The target was a ketosteroid isomerase from Caulobacteraceae, or possibly one domain of it. The site studied here spanned a helix, several strands and their neighboring loops, and the binder was a nanobody. All structures and outcomes were computed, so they are a model's predictions of binding rather than measurements.

Target sequence: MQTRRALIETLYEAYNRRDVAALVAALDPGVEWTNQLDGELLKGPEAVAEFWKSQFEVMLIEASPVAFEDLPDGRVAVSVAQTMRRADGQLWGSDHVTHTVTFGPSGLILKMEAS

Starting nanobody: QVQLQESGGGLVQAGGSLRLSCAASGSIGKPLVEGWYRQAPGKLRELVAAIFGNGITNYADSVKGRFTISRDNAKNTVYLQMNSLKAEDTAVYYCNAIINRGTIPNDYWGQGTQVTVSS

Predicted complex (target, then binder):
């Protein structure tokens, strides 16, 4: 669905420019966000925003969606190429992850899972 | 408060091996990424190897196939096994970790350990 993909692309664009307000605008008030590196669950837009703000102080991830798959249950699986750097610019590495996105009734992101 | 302590450095003949250890004390967080950097005199500090919280590893091209990073979760310790050492591996090796304390990730560095490879 073009609208769902457009929202996801906007999310990654906002993430890559570190625009927390734009990121939060994409989140359903009931959002549950799983941190891709440690598996911890963040509940609600405020908790997710607080984590992002703190993360940008120490670690910068550049995330590029490279493929989208619509799942039968209405979720979207996103293949993401990412580069992880320290805040001072030194590289940690590059990786690929899959983000699986669930949308709420408002069309906003209700759940983010990583694998 | 988290402190990182390196050990295992020293003088070794070219072709030899060393195992570096980095023990974290007082940590109650989950590491997002841990690894080793090195710095030789007159050069910039460079990444040697990294291990992420999800288990994925990354290596500098100059050490691939010779160095192995691993983690012992029970001991909160990260290891760097260095085999087939070369003179160009001579440097101070620093342990580094980004560790999530609650919802706030923090950056920690060890004091460094000298590795000297002689011919």
């Amino acid at each position: 669905m073009q609208t769902r993909r457009a929202l996801i692309e906007t999310l990654y664009e906002a993430y890559n420019r570190r625009d927390v307000a734009a990121l939060v605008a994409a989140l359903d008030p009931g959002v549950e966000w799983t941190n891709q590196l440690d598996g911890e669950l963040l509940k609600g837009p405020e908790a997710v925003a607080e984590f992002w703000k703190s993360q940008f102080e120490v670690m910068l991830i550049e995330a590029s969606p490279v493929a989208f798959e619509d799942l039968p249950d209405g979720r979207v699986a996103v293949s993401v190429a990412q580069t992880m750097r320290r805040a001072d610019g030194q590289l940690w590495g590059s990786d690929h992850v899959t983000h699986t996105v669930t949308f709420g009734p408002s069309g906003l992101i209700l759940k983010m899972e990583a694998s | 408060q988290v402190q990182l302590q390196e050990s295992g450095g020293g003088l070794v003949q070219a072709g030899g091996s060393l195992r570096l250890s980095c023990a974290a004390s007082g940590s109650i967080g989950k590491p997002l990424v841990e690894g080793w950097y090195r710095q030789a005199p007159g050069k910039l500090r460079e990444l040697v190897a990294a291990i992420f919280g999800n288990g994925i590893t990354n290596y500098a091209d100059s050490v691939k196939g010779r160095f192995t990073i691993s983690r012992d979760n029970a001991k909160n310790t990260v290891y760097l096994q260095m085999n087939s050492l070369k003179a160009e591996d001579t440097a101070v090796y620093y342990c580094n970790a980004i560790i999530n304390r609650g919802t706030i990730p923090n950056d920690y560095w060890g004091q460094g350990t000298q590795v000297t490879v002689s011919s």

Residues were numbered sequentially along each chain, not by an antibody scheme. At the start, the nanobody's CDR1 lay against target L37, D38 and M59, CDR2 reached from L37 to D95, and CDR3 met the target helix around F51 and S54. Framework and CDR residues gathered around target R86 and W92. Each mutant was made from, and compared with, the best design so far, called the baseline.

N106D, in CDR3, ranked lower than the starting design. Neither the asparagine nor the aspartate kept a steady contact with the target, so the contacts did not explain the loss. An added negative charge beside the nanobody's own D107 may have unsettled the loop.

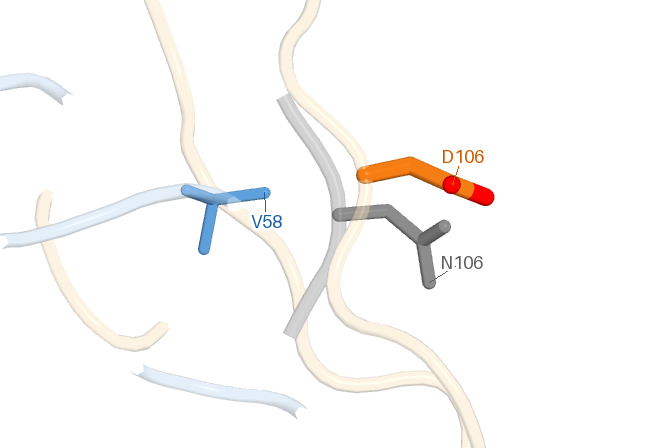
N106D near target V58, with the old side chain in gray, the new one in orange and target residues in blue. In every panel, a dashed line is a polar contact in that particular model; the text counts only contacts that most of the models share.

L32F/N96D/D107Y was far less likely to bind, by the model, which could not place it reliably on the target. In the baseline, L32 of CDR1 rested on target L37 and D38, while in CDR3 N96 hydrogen-bonded to target R86 and D107 formed a salt bridge with it. With all of these changed together, no single mutation could be blamed.

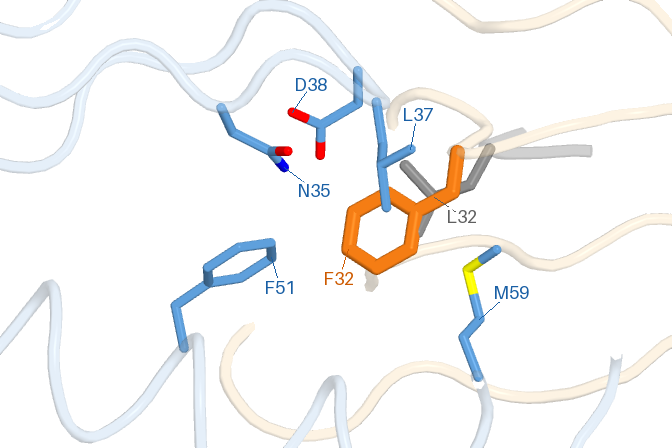
L32F with target N35, L37, D38, F51 and M59.

V33W, in CDR1, was predicted to destabilize the complex severely. Tryptophan touched target M59 and W92, as valine had, but nanobody Y37 lost its packing on W92 and nanobody I56 left target D95. The large ring probably took up more room than the spot offered and displaced other parts of the interface.

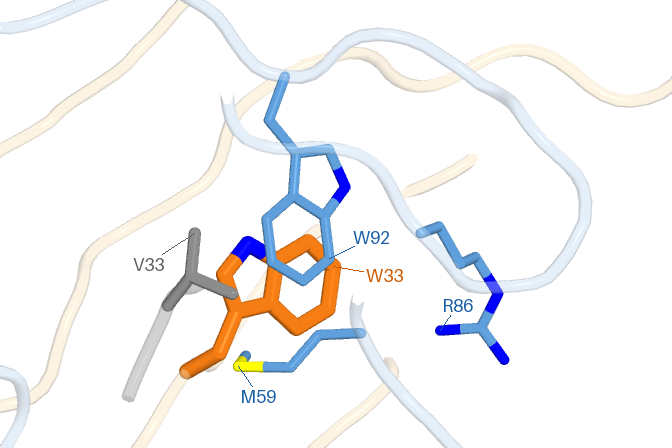
V33W with target M59, R86 and W92.

L32F on its own ranked far lower and gave no dependable binding geometry. This mutation was therefore enough to reproduce the earlier triple mutant's large loss, though that did not clear the other two. Phenylalanine is hydrophobic like leucine, which suggested that its broad, rigid ring was the wrong shape for the space beside target L37 and D38.

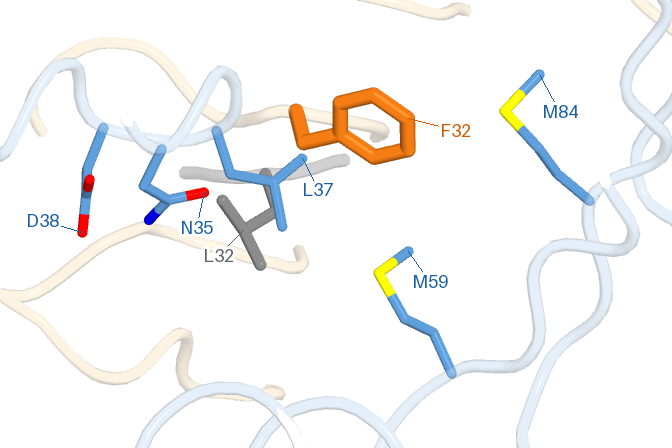
L32F with target N35, L37, D38, M59 and M84.

With L32R, the nanobody was predicted to bind much more weakly, and its placement was again uncertain. Arginine might in principle have paired with target D38, but it also brought a long, charged side chain to where leucine had covered target L37. Burying that charge was a plausible cost.

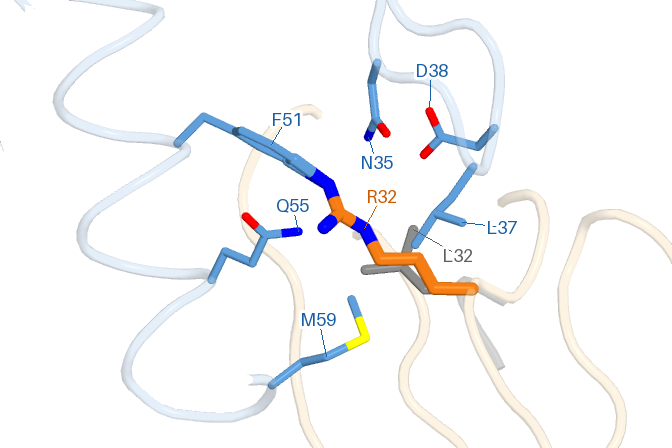
L32R with target N35, L37, D38, F51, Q55 and M59.

F52N, in CDR2, ranked lower. Phenylalanine had bridged target L37, M84 and W92, whereas asparagine reached only L37. Nanobody G53 gained a backbone hydrogen bond with that leucine, and nanobody I56 lost touch with target D95. The new bond apparently could not make up for removing a ring from a hydrophobic cluster.

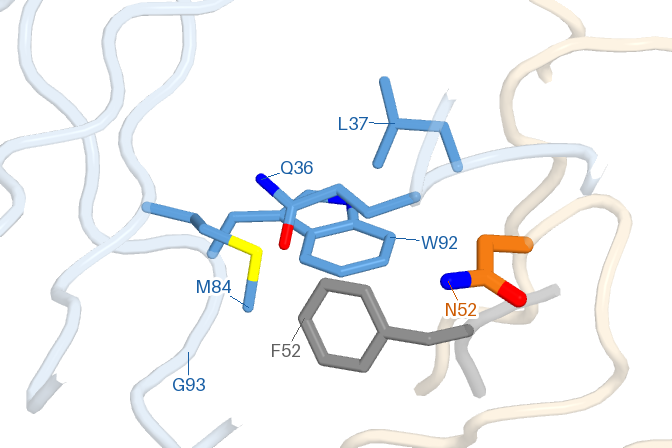
F52N with target Q36, L37, M84, W92 and G93.

The model judged L32S/G53L/I56Y much less likely to bind and found no convincing arrangement for it. Serine removed most of the side chain that had met target L37 and D38. In CDR2, leucine replaced a glycine that just grazed L37, and tyrosine replaced the isoleucine on target D95. Lost packing or new crowding could each have contributed.

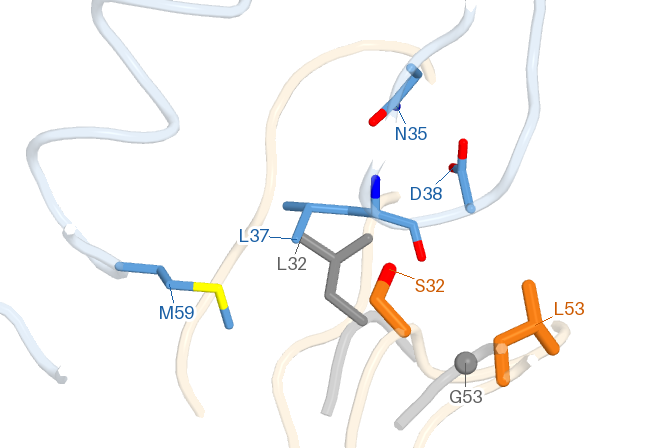
L32S and G53L with target N35, L37, D38 and M59.

L32P/V33L/N96T was predicted to destabilize the complex. Proline still touched target L37 and D38, and threonine kept the hydrogen bond to target R86, but L33 held only W92 and no longer reached M59. Nanobody D107 picked up target V58, while K30 left target D38 and N54 lost its backbone bond to L37. These shifts suggested a disturbed fit around CDR1, without singling out a mutation.

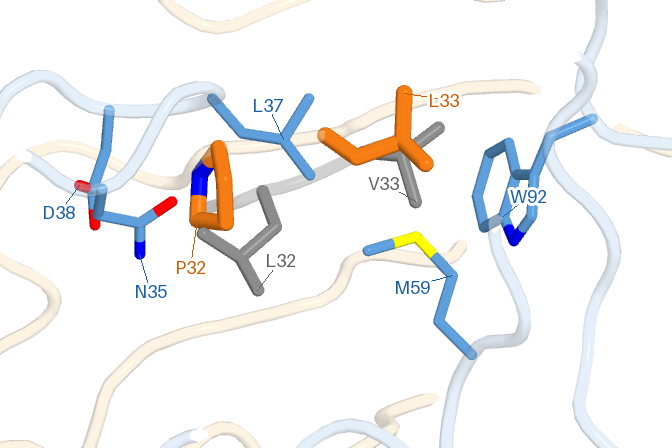
L32P and V33L with target N35, L37, D38, M59 and W92.

T103G, in CDR3, ranked higher and became the baseline. Threonine had only brushed target L42, F51 and S54, and glycine was similarly distant from E50 and F51. Elsewhere, nanobody Y37 exchanged packing on target W92 for a hydrogen bond, and P105 lost target V58. The local contacts offered little explanation, although removing a beta-branched residue may have let the loop settle more easily.

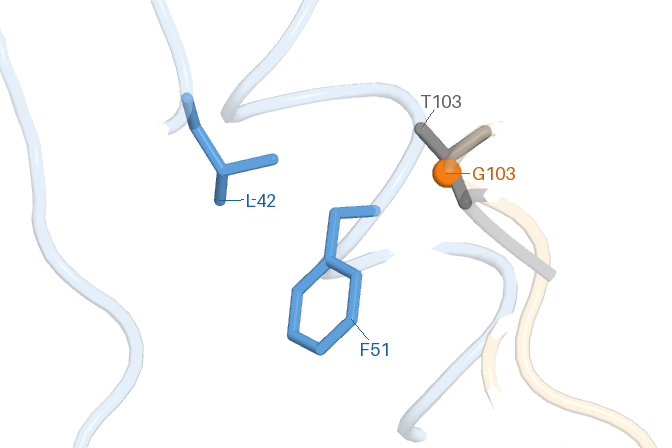
T103G with target L42 and F51.

N100R/G103T/I104V, all in CDR3, was predicted to bind more weakly than the new baseline. Arginine turned the hydrogen bond with target D38 into a salt bridge and added packing on E40, and valine stayed on target S54 as isoleucine had. Nanobody P105 regained target V58, but Y37 lost its packing on target R86. Because the mutant also undid the favorable T103G, the loss could not be assigned to the arginine or valine.

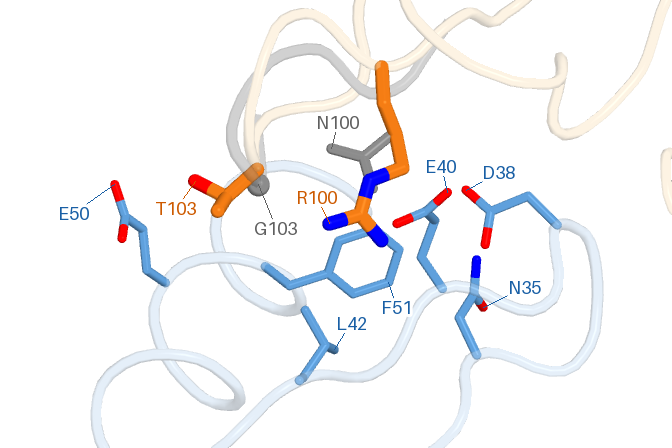
N100R and G103T with target N35, D38, E40, L42, E50 and F51.

P105V was predicted to stabilize the complex, and it joined T103G in the baseline. Valine kept this CDR3 position's contacts with target F51, S54 and Q55, reached V58, and added a backbone hydrogen bond to S54. Nanobody L32 and F52 also gained target M59, and D107 gained V58. Proline has no backbone NH, so valine may have helped by supplying a donor while preserving compact, nonpolar packing on the helix.

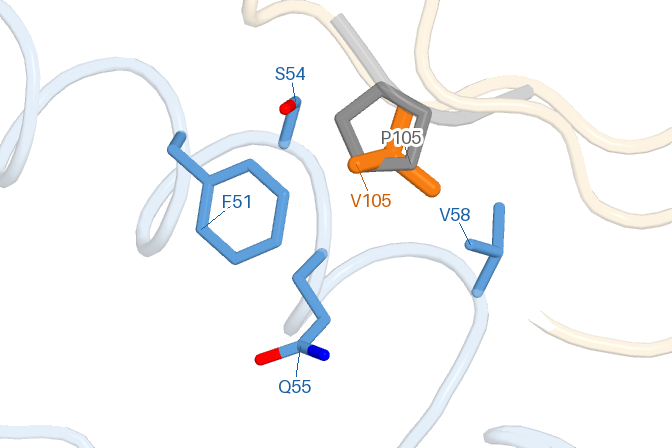
P105V with target F51, S54, Q55 and V58.

I56K, in CDR2, ranked about level with the baseline, which was kept. Isoleucine had simply leaned on target D95, while lysine added a salt bridge to it and a hydrogen bond to the backbone of target S94. The charges matched, but such pairs often gain little because both partners must give up contact with water.

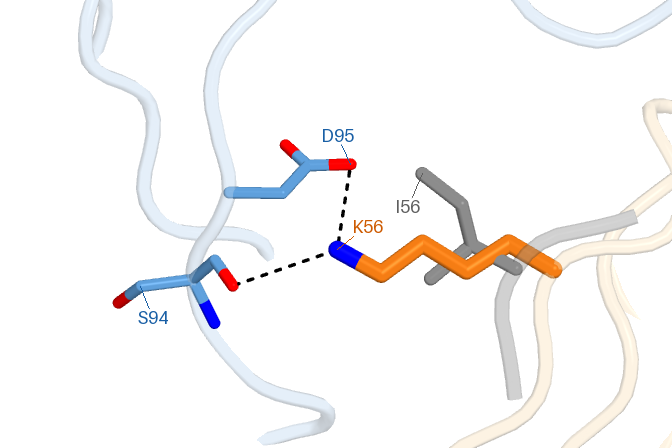
I56K with target S94 and D95.

N58R, also in CDR2, left predicted binding essentially unchanged and was not adopted. Arginine still lay on target W92, but traded asparagine's hydrogen bond to that residue's backbone for one to the S94 backbone and a salt bridge with D95. Nanobody L47 gained a backbone bond to target Q90, and I98 replaced F52 on target M59. The gains and losses seemed to cancel.

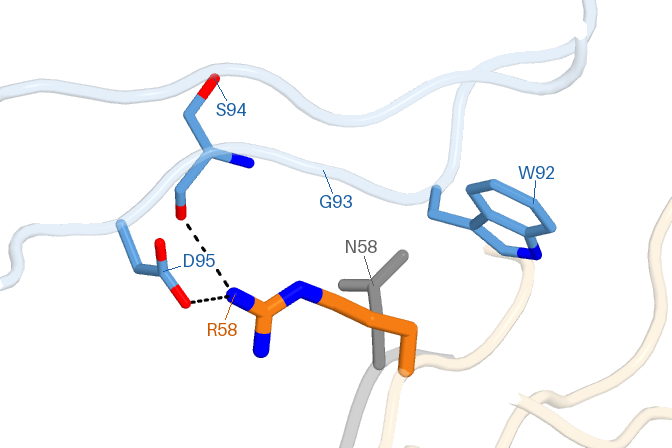
N58R with target W92, G93, S94 and D95.

K30Y/I104M/D107Y ranked far lower, with no trustworthy model of the complex. K30 in CDR1 had rested on target D38, I104 had only skimmed the target helix, and D107 had touched target V58 and paired with R86. Losing that salt bridge was a reasonable suspect, but D107Y was never tried alone, and its earlier appearance was with the damaging L32F.

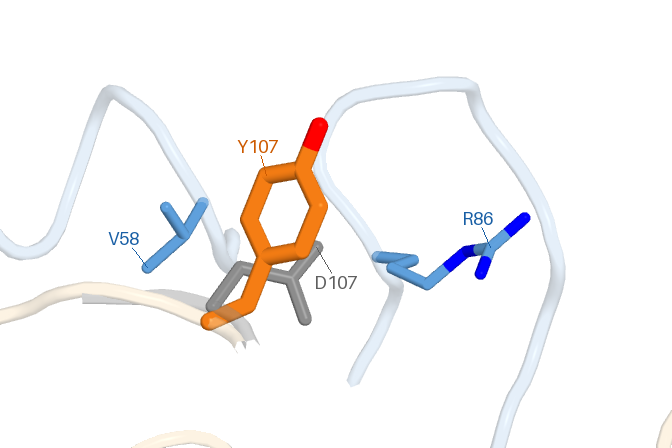
D107Y with target V58 and R86.

By the model, N54R was about as likely to bind as the baseline, which stayed in place. This CDR2 asparagine had packed against target L37 and shared a backbone hydrogen bond with it, whereas arginine only grazed target H96 and S115. Nanobody F52 gave up target L37 and M59 and gained G93. That this cost so little suggested the edge of CDR2 had more than one workable position.

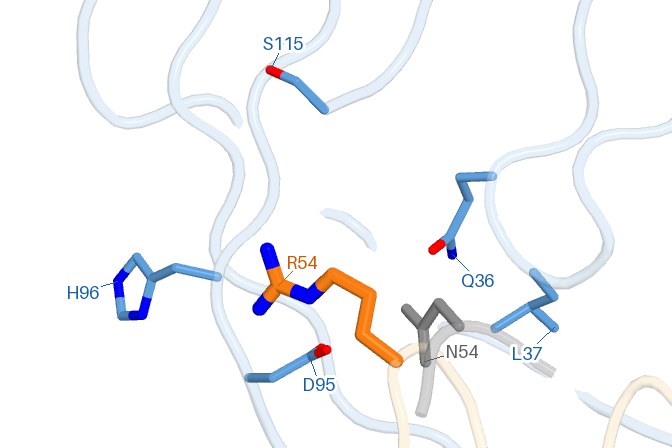
N54R with target Q36, L37, D95, H96 and S115.

G103R made no appreciable difference to the ranking and was not carried forward. Where glycine had hardly met the helix, arginine lay along target A47, E50 and F51 and formed a salt bridge with E50, while nanobody Y37 lost target Q90. There was evidently room for a long side chain, so glycine's advantage over threonine was unlikely to be a matter of size alone.

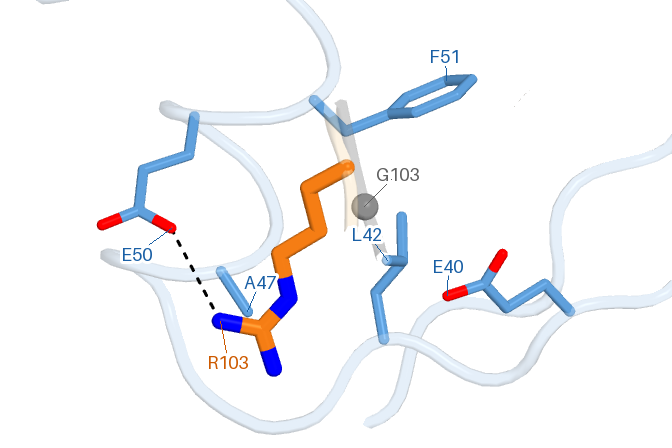
G103R with target E40, L42, A47, E50 and F51.

For K30L/L32N/N96Q, the model predicted weaker binding. L30 stayed on target D38, and N32 hydrogen-bonded to it while keeping L37, but no longer reached M59. The longer Q96 lost the hydrogen bond to target R86, and nanobody N54 lost its backbone bond to L37. Both the more polar residue at 32 and the missed bond to R86 were plausible causes.

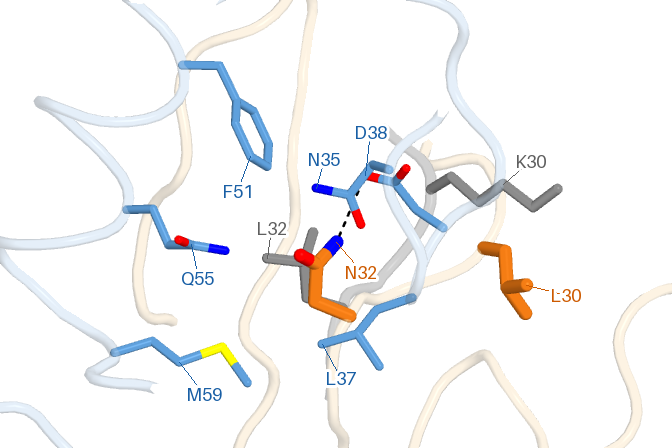
L32N and K30L with target N35, L37, D38, F51, Q55 and M59.

N54L/N96T/G103L was predicted neither to stabilize nor to destabilize the complex appreciably, so the baseline held. L54 kept the backbone bond to target L37 and spread onto D38 and G39, T96 preserved the hydrogen bond to target R86, and L103 covered target A47 and F51. Nanobody K30 gained a salt bridge with target E40, but L32 and F52 left target M59 and Y37 lost its bond to W92. The added contacts may have been offset by those losses.

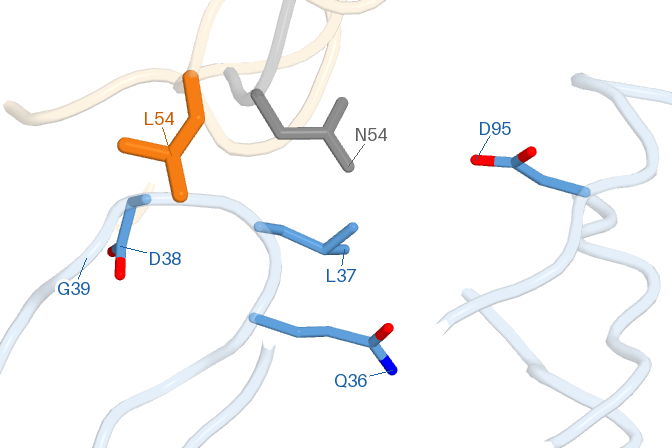
N54L with target Q36, L37, D38, G39 and D95.

L32M/G53N/I56K was predicted to bind more tightly and became the baseline. Methionine retained target L37, D38 and M59 and extended to F51. N53 only brushed L37 and D38, K56 paired with target D95, and framework residues R45 and L47 gained backbone bonds to target Q90. Since I56K alone had been neutral, the flexible, unbranched methionine was an attractive explanation, but neither it nor G53N was isolated.

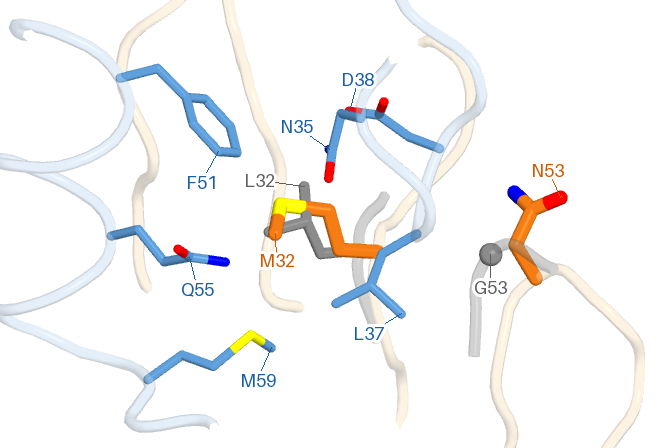
L32M and G53N with target N35, L37, D38, F51, Q55 and M59.

The best design overall was thus L32M/G53N/I56K/T103G/P105V. It ranked far higher than the starting nanobody, and its interface was predicted with confidence.

Final nanobody: QVQLQESGGGLVQAGGSLRLSCAASGSIGKPMVEGWYRQAPGKLRELVAAIFNNGKTNYADSVKGRFTISRDNAKNTVYLQMNSLKAEDTAVYYCNAIINRGGIVNDYWGQGTQVTVSS

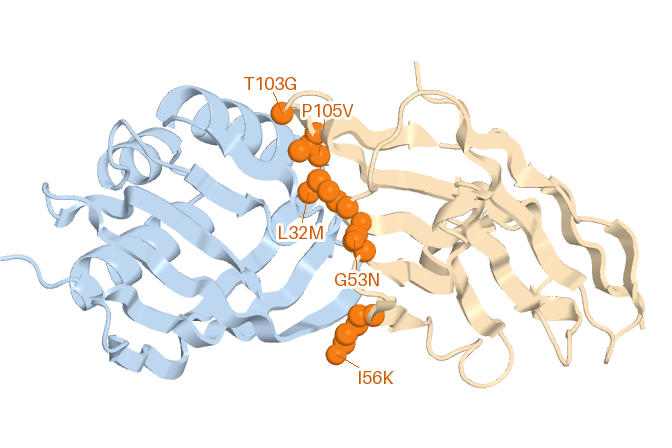
The final complex, with the target in pale blue, the nanobody in pale orange and the side chains that differ from the start as orange spheres.

Taken together, the predictions favored closely fitted nonpolar side chains over target L37, M59, M84 and W92. That meant leucine or methionine at nanobody position 32, a compact valine at 33 and an aromatic ring at 52, supported by L47 and I98 on W92. Against the target helix, they favored valine at 105, with its backbone available for hydrogen bonding, and glycine over threonine at 103. The best design also held target R86 with nanobody Y37, N96, D107 and W109, and target D38 with N100, although none of these was tested alone.

Nanobody positions 54, 56, 58 and 103 tolerated long, charged side chains, but new salt bridges to target D95 or E50 brought no predicted gain by themselves. The changes to avoid were phenylalanine or arginine at 32, tryptophan at 33, a small polar residue at 52 and aspartate at 106. Replacing D107 with tyrosine remained a risk, on less direct evidence.